The target is an archaeal ribosomal protein eL8/eL30/eS12/Gadd45 domain-containing protein.

Target sequence: MAKKKDVGEELKVLRQKVQDGKAIVGKERVLKQLKSGTLSKVFLSSNCPEKVKEDIQYYAQLAKIPVIELEQNNVELGLFCKKNYFISVVGSIGE

Starting nanobody, numbered sequentially along its chain: QVQLQESGGGLVQAGGSLRLSCAASGNTSSIDVLGWYRQAPGKEREFVAAITRDGIAGYADSVKGRFTISRDNAKNTVYLQMNSLKPEDTAVYYCASVDGEYWGQGTQVTVSS

A model of the two together, with the target as the first chain:
Amino acid sequence: MAKKKDVGEELKVLRQKVQDGKAIVGKERVLKQLKSGTLSKVFLSSNCPEKVKEDIQYYAQLAKIPVIELEQNNVELGLFCKKNYFISVVGSIGE
Amino acid sequence: QVQLQESGGGLVQAGGSLRLSCAASGNTSSIDVLGWYRQAPGKEREFVAAITRDGIAGYADSVKGRFTISRDNAKNTVYLQMNSLKPEDTAVYYCASVDGEYWGQGTQVTVSS
Repeated sequence: MAKKKDVGEELKVLRQKVQDGKAIVGKERVLKQLKSGTLSKVFLSSNCPEKVKEDIQYYAQLAKIPVIELEQNNVELGLFCKKNYFISVVGSIGE
Repeated sequence: QVQLQESGGGLVQAGGSLRLSCAASGNTSSIDVLGWYRQAPGKEREFVAAITRDGIAGYADSVKGRFTISRDNAKNTVYLQMNSLKPEDTAVYYCASVDGEYWGQGTQVTVSS
């Protein structure tokens, strides 16, 4: 588990990507983008289902994309992405 | 700098209601998502509810249907209306930014049987 401070900095990066329209929301969309190689990072909620996490980590490792496990759960992450539904997986585009 | 100040805690009988307030002061324009967390004795702190500046709200399963979060941006204040309270809701309730950067000092809620 990353230190609270380190995860907080990554969350600031995610916030900027959401504001810029460079966040890809959802397991299926993120997995597709991992295969095309357009993602820079993947963020997982603290309560991301284990099977989903394993799938994401597998393809992210192949694509050499870092995976950040957040302290925020899928409700908090959804709100952070300005959505009224649960989000367990978010990918960012660009640097 | 942002300061978060909770109020409205107290002792209430099971089945009763309380309304918590969280007043934000300082450079509050940088805070988009504010929420409530709680910590019971001997337990880890847990998420209760949060709301965006635009009014989108989310809740933990344990409180959905009983608690309502709302926000008054003009007053920089977030409210937690707690209905149908149970002894299991007994905890210190903290107001915090969801990114974890700012935390209030907490307000005690005690629900008696």

All structures and outcomes here are computational predictions, not laboratory measurements.

## Step 1: Gly100Glu

Gly100Glu, in the binder's CDR3, weakens predicted binding. The glycine only brushes target Lys4, while the glutamate lies loosely against target Glu71 and Gln72. Bringing two carboxylates together probably carries an electrostatic cost. The starting design remains the baseline.

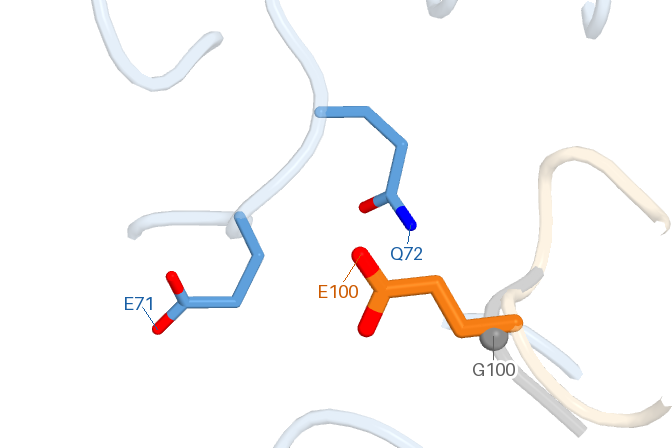
Gly100Glu beside target Glu71 and Gln72, with the old residue in gray, the new in orange and the target's in blue. Dashes in these pictures mark polar contacts in a single prediction; the discussion ignores those that don't recur across predictions.

## Step 2: Gly58Val

Gly58Val in CDR2 is predicted to be strongly deleterious. Gly58 sits just within reach of target Val75 and Leu79, and with valine the binder cannot be placed reliably. The site may need glycine's small size or backbone freedom.

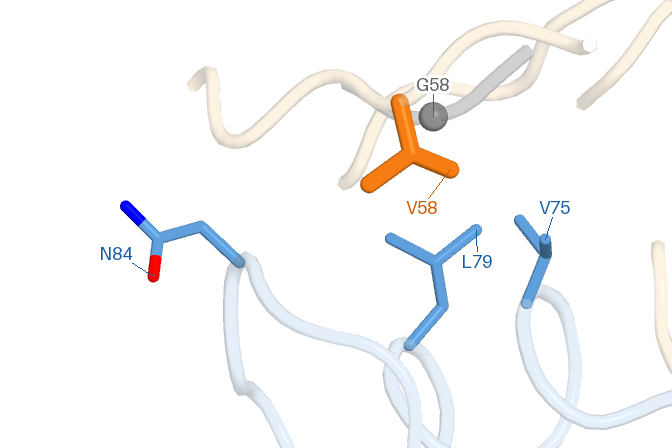
Gly58Val with target Val75, Leu79 and Asn84.

## Step 3: Val33Phe and Val98Ile

With Val33Phe in CDR1 and Val98Ile in CDR3, predicted binding is much weaker. In the baseline, Val33 rests on target Leu79, while Val98 lies against target Glu76 and makes a backbone hydrogen bond to Gln72. The variant has no dependable binding mode. Added bulk could be responsible, but the two mutations cannot be judged separately.

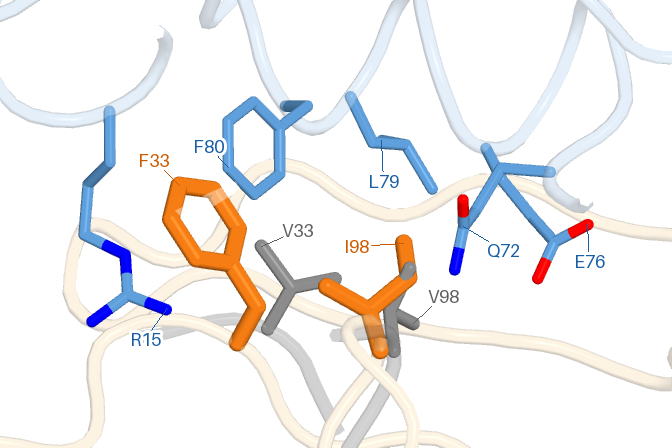
Val33Phe and Val98Ile with target Arg15, Gln72, Glu76, Leu79 and Phe80.

## Step 4: Val98Pro

Val98Pro greatly weakens predicted binding, leaving the binder's placement uncertain. Proline lacks an amide hydrogen and restricts the main chain, so it may be incompatible with the backbone hydrogen bond to target Gln72 or the loop shape that fits against Glu76.

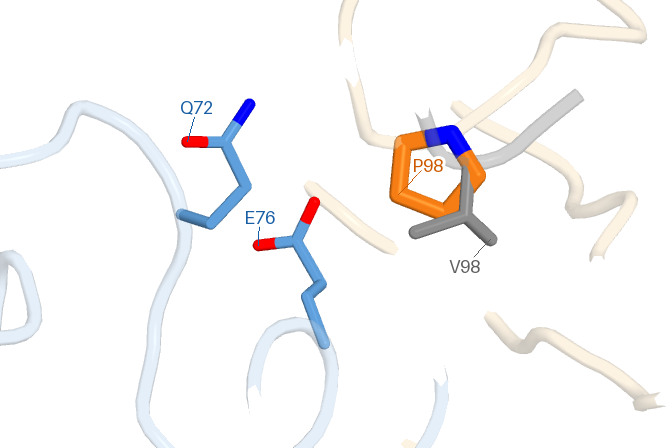
Val98Pro beside target Gln72 and Glu76.

## Step 5: Val33Asn and Glu101Asp

Together, Val33Asn and Glu101Asp are predicted to be highly deleterious. The first puts a polar amide where valine meets the hydrophobic target Leu79, and the second shortens a CDR3 side chain that scarcely reaches target Lys12. Either could matter, and no reliable complex emerges to distinguish them.

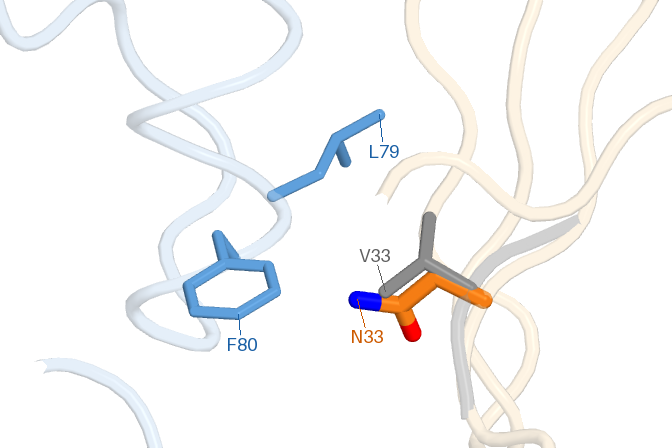
Val33Asn, superimposed on the baseline pose, with target Leu79 and Phe80.

## Step 6: Gly100His

Gly100His makes predicted binding stronger. In place of glycine's glancing contact with target Lys4, histidine lies against target Glu71 and hydrogen bonds to both Glu71 and Glu76. A hydrogen bond donor appears to suit this acidic patch, where glutamate offers only more negative charge. This variant becomes the baseline.

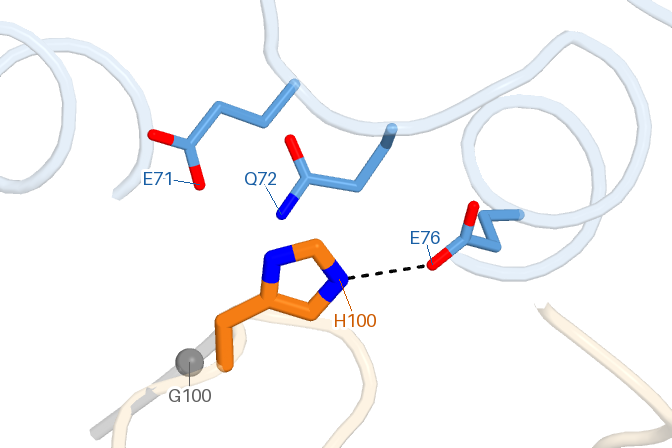
Gly100His with target Glu71, Gln72 and Glu76.

## Step 7: Asp99Phe

Asp99Phe in CDR3 is predicted to be deleterious. Aspartate makes only marginal contact with target Leu11 and Gln72, whereas phenylalanine settles against Leu11, Arg15 and Phe80. These contacts look favorable and do not explain the loss, although a rigid aromatic ring may fit the site awkwardly.

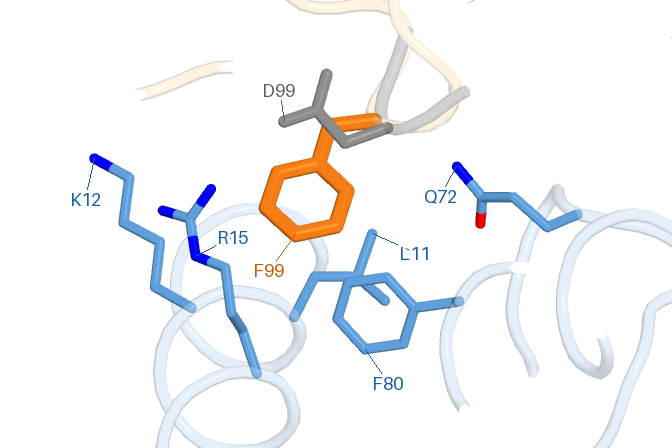
Asp99Phe among target Leu11, Lys12, Arg15, Gln72 and Phe80.

## Step 8: Val33Ile

Val33Ile is predicted to be neutral. Isoleucine keeps the contact with target Leu79 and extends to Phe80, which binder Val98 now also meets. The position seems to accept a slightly larger aliphatic group without profiting from it, and the baseline keeps valine.

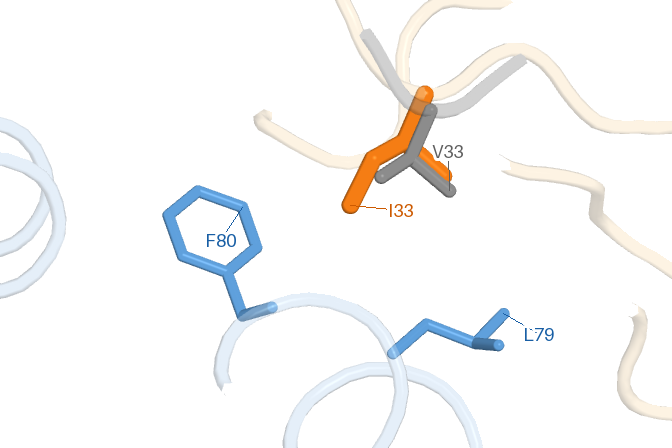
Val33Ile beside target Leu79 and Phe80.

## Step 9: Gly58Tyr and Tyr59Leu

The CDR2 pair Gly58Tyr and Tyr59Leu leaves predicted binding much weaker. Tyr58 covers target Val75, Leu79 and Phe86, and binder Asp99 gains a backbone hydrogen bond to target Gln72, while position 59 loses its faint contact with Val75. The contacts alone do not account for the decline. Replacing Gly58 may again disturb the loop, but losing Tyr59 could also contribute.

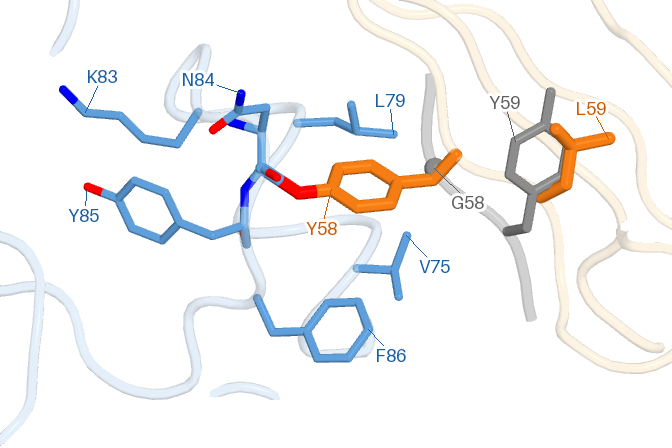
Gly58Tyr and Tyr59Leu with target Val75, Leu79 and Lys83 through Phe86.

## Step 10: Ala50Lys and Ile56Pro

Ala50Lys and Ile56Pro, both in CDR2, are predicted to be severely deleterious in combination. In the baseline, Ala50 grazes target Leu79, and Ile56 rests on Leu79 and Asn84. The variant cannot be positioned with confidence. Lysine may bring a charge too near the leucine, while proline may sacrifice packing and distort the backbone.

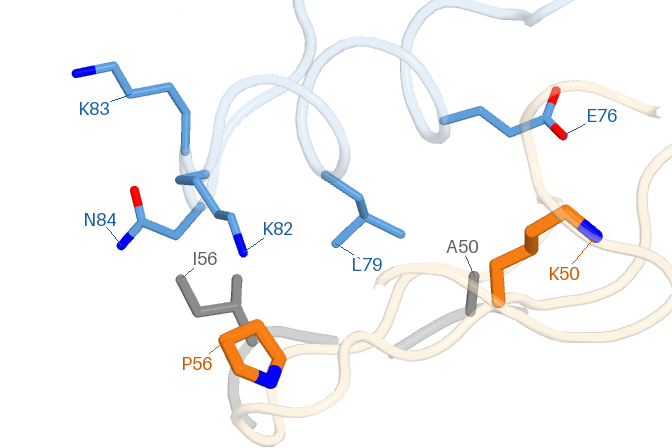
Ala50Lys and Ile56Pro with target Glu76, Leu79, Lys82, Lys83 and Asn84.

## Step 11: Val98Ile and Asp99Ile

Combining Val98Ile with Asp99Ile is predicted to be beneficial. Ile98 preserves valine's backbone hydrogen bond to target Gln72 and its packing against Glu76. Ile99 replaces a barely engaged aspartate and nestles against target Leu11, Lys12 and Phe80. Nearby, binder His100 gains contact with target Gln72, and binder Glu101 forms a salt bridge with target Lys12.

A branched aliphatic group at position 99 plausibly fits this largely nonpolar patch better than a carboxylate or a ring, though neither mutation is tested alone. Both join His100 in the baseline.

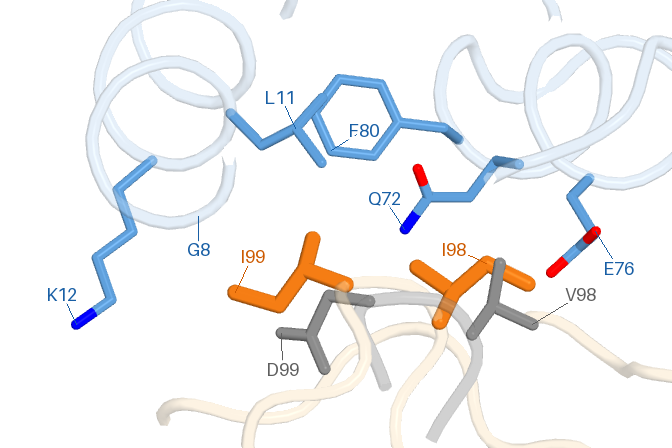
Val98Ile and Asp99Ile with target Gly8, Leu11, Lys12, Gln72, Glu76 and Phe80.

## Step 12: Ile98Tyr and Ile99Tyr

After Ile98Tyr and Ile99Tyr, predicted binding is far weaker. Tyr99 meets the same partners as isoleucine. Tyr98 keeps the earlier contacts, reaches target Leu11 and Phe80, and hydrogen bonds to the backbone of Glu76. Binder Asp32 and Asp54 gain salt bridges to target Arg15 and Lys82, respectively.

However, binder Val33 loses its packing against target Leu79, and binder His100 loses both its hydrogen bond to target Glu71 and its packing against Gln72. The two rings may shift the interface away from a better overall fit.

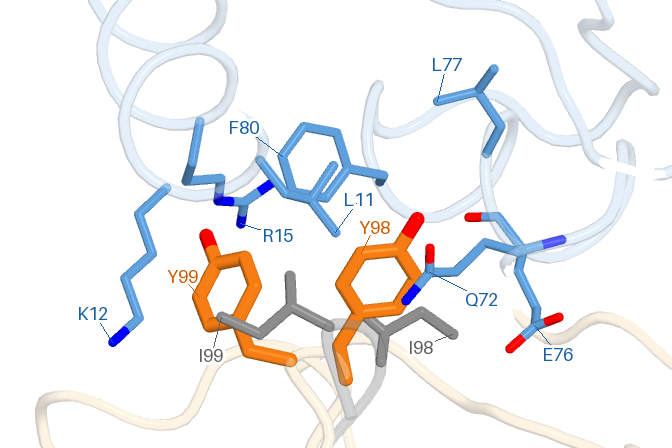
Ile98Tyr and Ile99Tyr with target Leu11, Lys12, Arg15, Gln72, Glu76, Leu77 and Phe80.

## Step 13: Ser30Thr and Thr52Gly

Ser30Thr in CDR1 and Thr52Gly in CDR2 leave predicted binding essentially unchanged. Ser30 skims target Arg15 and Thr52 leans on target Leu79, but neither replacement holds a consistent contact. The packing of Thr52 therefore seems dispensable, at least in this pairing. Neither mutation is carried forward.

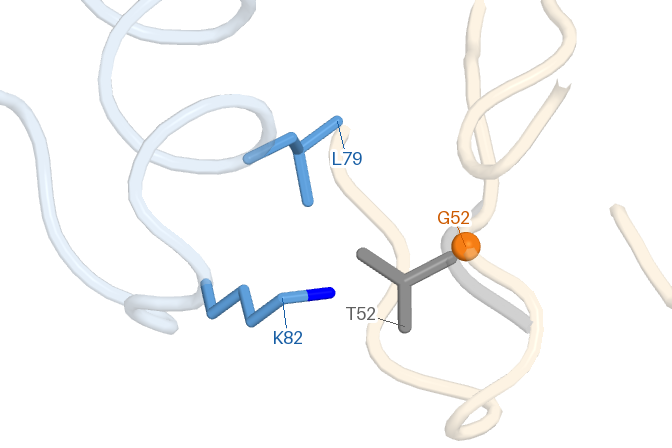
Thr52Gly beside target Leu79 and Lys82.

## Step 14: Ile98Val and His100Gly

The reversions Ile98Val and His100Gly sharply weaken predicted binding. Valine retains the contacts of Ile98, but glycine gives up the hydrogen bonds to target Glu71 and Glu76 and the packing against Gln72. Target Lys12 also trades packing with binder Ile99 for packing with binder Glu101. Given step 6, histidine's removal is a likely cause, though position 98 may share in the effect.

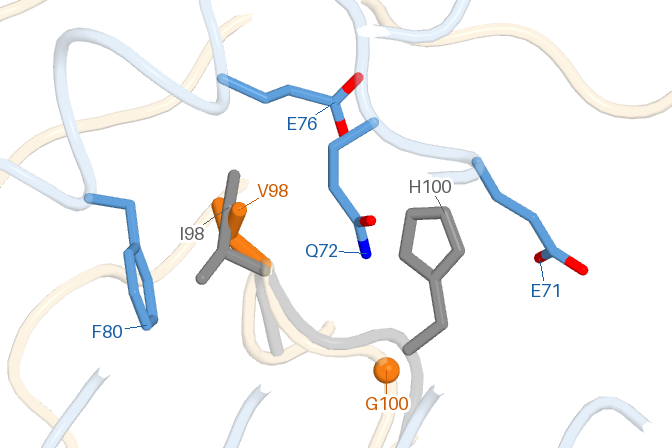
Ile98Val and His100Gly with target Glu71, Gln72, Glu76 and Phe80.

## Step 15: Asp32Tyr and Gly58Asp

Pairing Asp32Tyr in CDR1 with Gly58Asp is predicted to be strongly deleterious, and no trustworthy arrangement of the complex results. Tyrosine cannot reproduce the salt bridge from Asp32 to target Lys82, while aspartate adds bulk and charge near target Val75 and Leu79. Either change could underlie the loss.

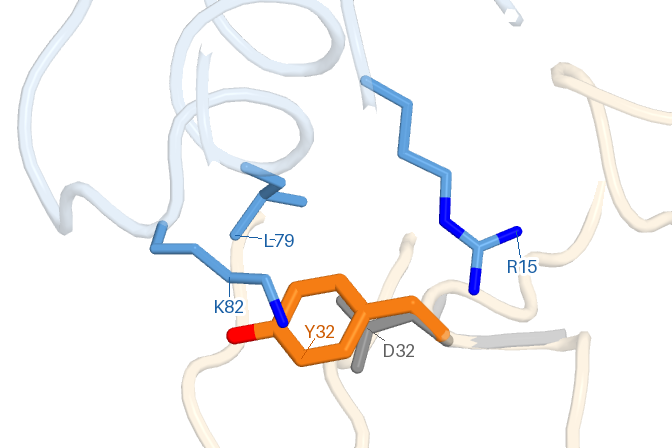
Asp32Tyr, superimposed on the baseline pose, with target Arg15, Leu79 and Lys82.

## Step 16: Ser30Asp and Glu101Leu

With Ser30Asp and Glu101Leu, predicted binding is stronger. Asp30 turns a slight contact with target Arg15 into a salt bridge. Leu101 gives up the salt bridge to target Lys12 and instead lies along the helix at Lys5, Gly8 and Lys12. Binder Ser29 gains packing and a backbone hydrogen bond with target Arg15, and binder Thr52 reaches target Lys82, although binder Val33 loses its packing against target Leu79.

Leucine may suit the space that Gly8 leaves between the lysines' hydrocarbon stems, while aspartate may anchor CDR1. Their separate contributions are unknown, and both are kept.

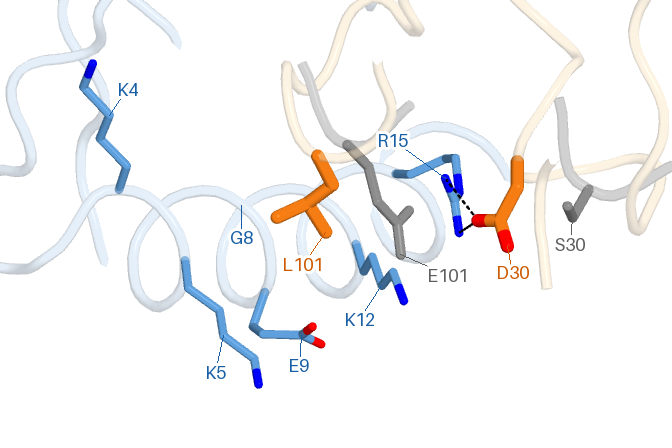
Ser30Asp and Glu101Leu with target Lys4, Lys5, Gly8, Glu9, Lys12 and Arg15.

## What the predictions favor

The best design is that of step 16, carrying Ser30Asp, Val98Ile, Asp99Ile, Gly100His and Glu101Leu. Its predicted binding is much stronger than that of the starting nanobody, and its interface is modelled with confidence.

Final sequence: QVQLQESGGGLVQAGGSLRLSCAASGNTSDIDVLGWYRQAPGKEREFVAAITRDGIAGYADSVKGRFTISRDNAKNTVYLQMNSLKPEDTAVYYCASIIHLYWGQGTQVTVSS

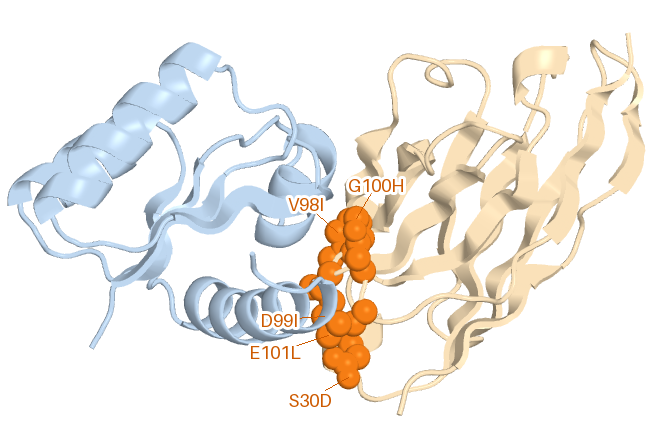
The whole final complex, with the target in pale blue, the binder in pale orange and side chains that differ from the start as orange spheres.

The predictions favor a CDR3 that combines aliphatic packing with a well-placed hydrogen bond donor. Binder His100, the only gain shown by a single mutation, engages target Glu71 and Glu76. Binder Ile98 holds the backbone hydrogen bond to target Gln72, Ile99 covers target Leu11 and Phe80, and Leu101 lies over target Gly8.

Around this core, binder Asp30 and Asp32 complement the positive charges of target Arg15 and Lys82. The nonpolar binder Ile56 meets target Leu79, and position 33 accepts valine or isoleucine. The framework aromatics Tyr37 and Phe47, never varied here, both contact target Glu76.

The predictions disfavor glutamate at binder position 100, proline at 98, aromatic rings at 99 and every tested replacement of Gly58. Tyrosine at 32 or 98, phenylalanine or asparagine at 33, lysine at 50 and proline at 56 are also suspect, though each appears only in a double mutant. On this surface, matching shape and charge is expected to serve a binder better than adding large side chains that simply touch more of the target.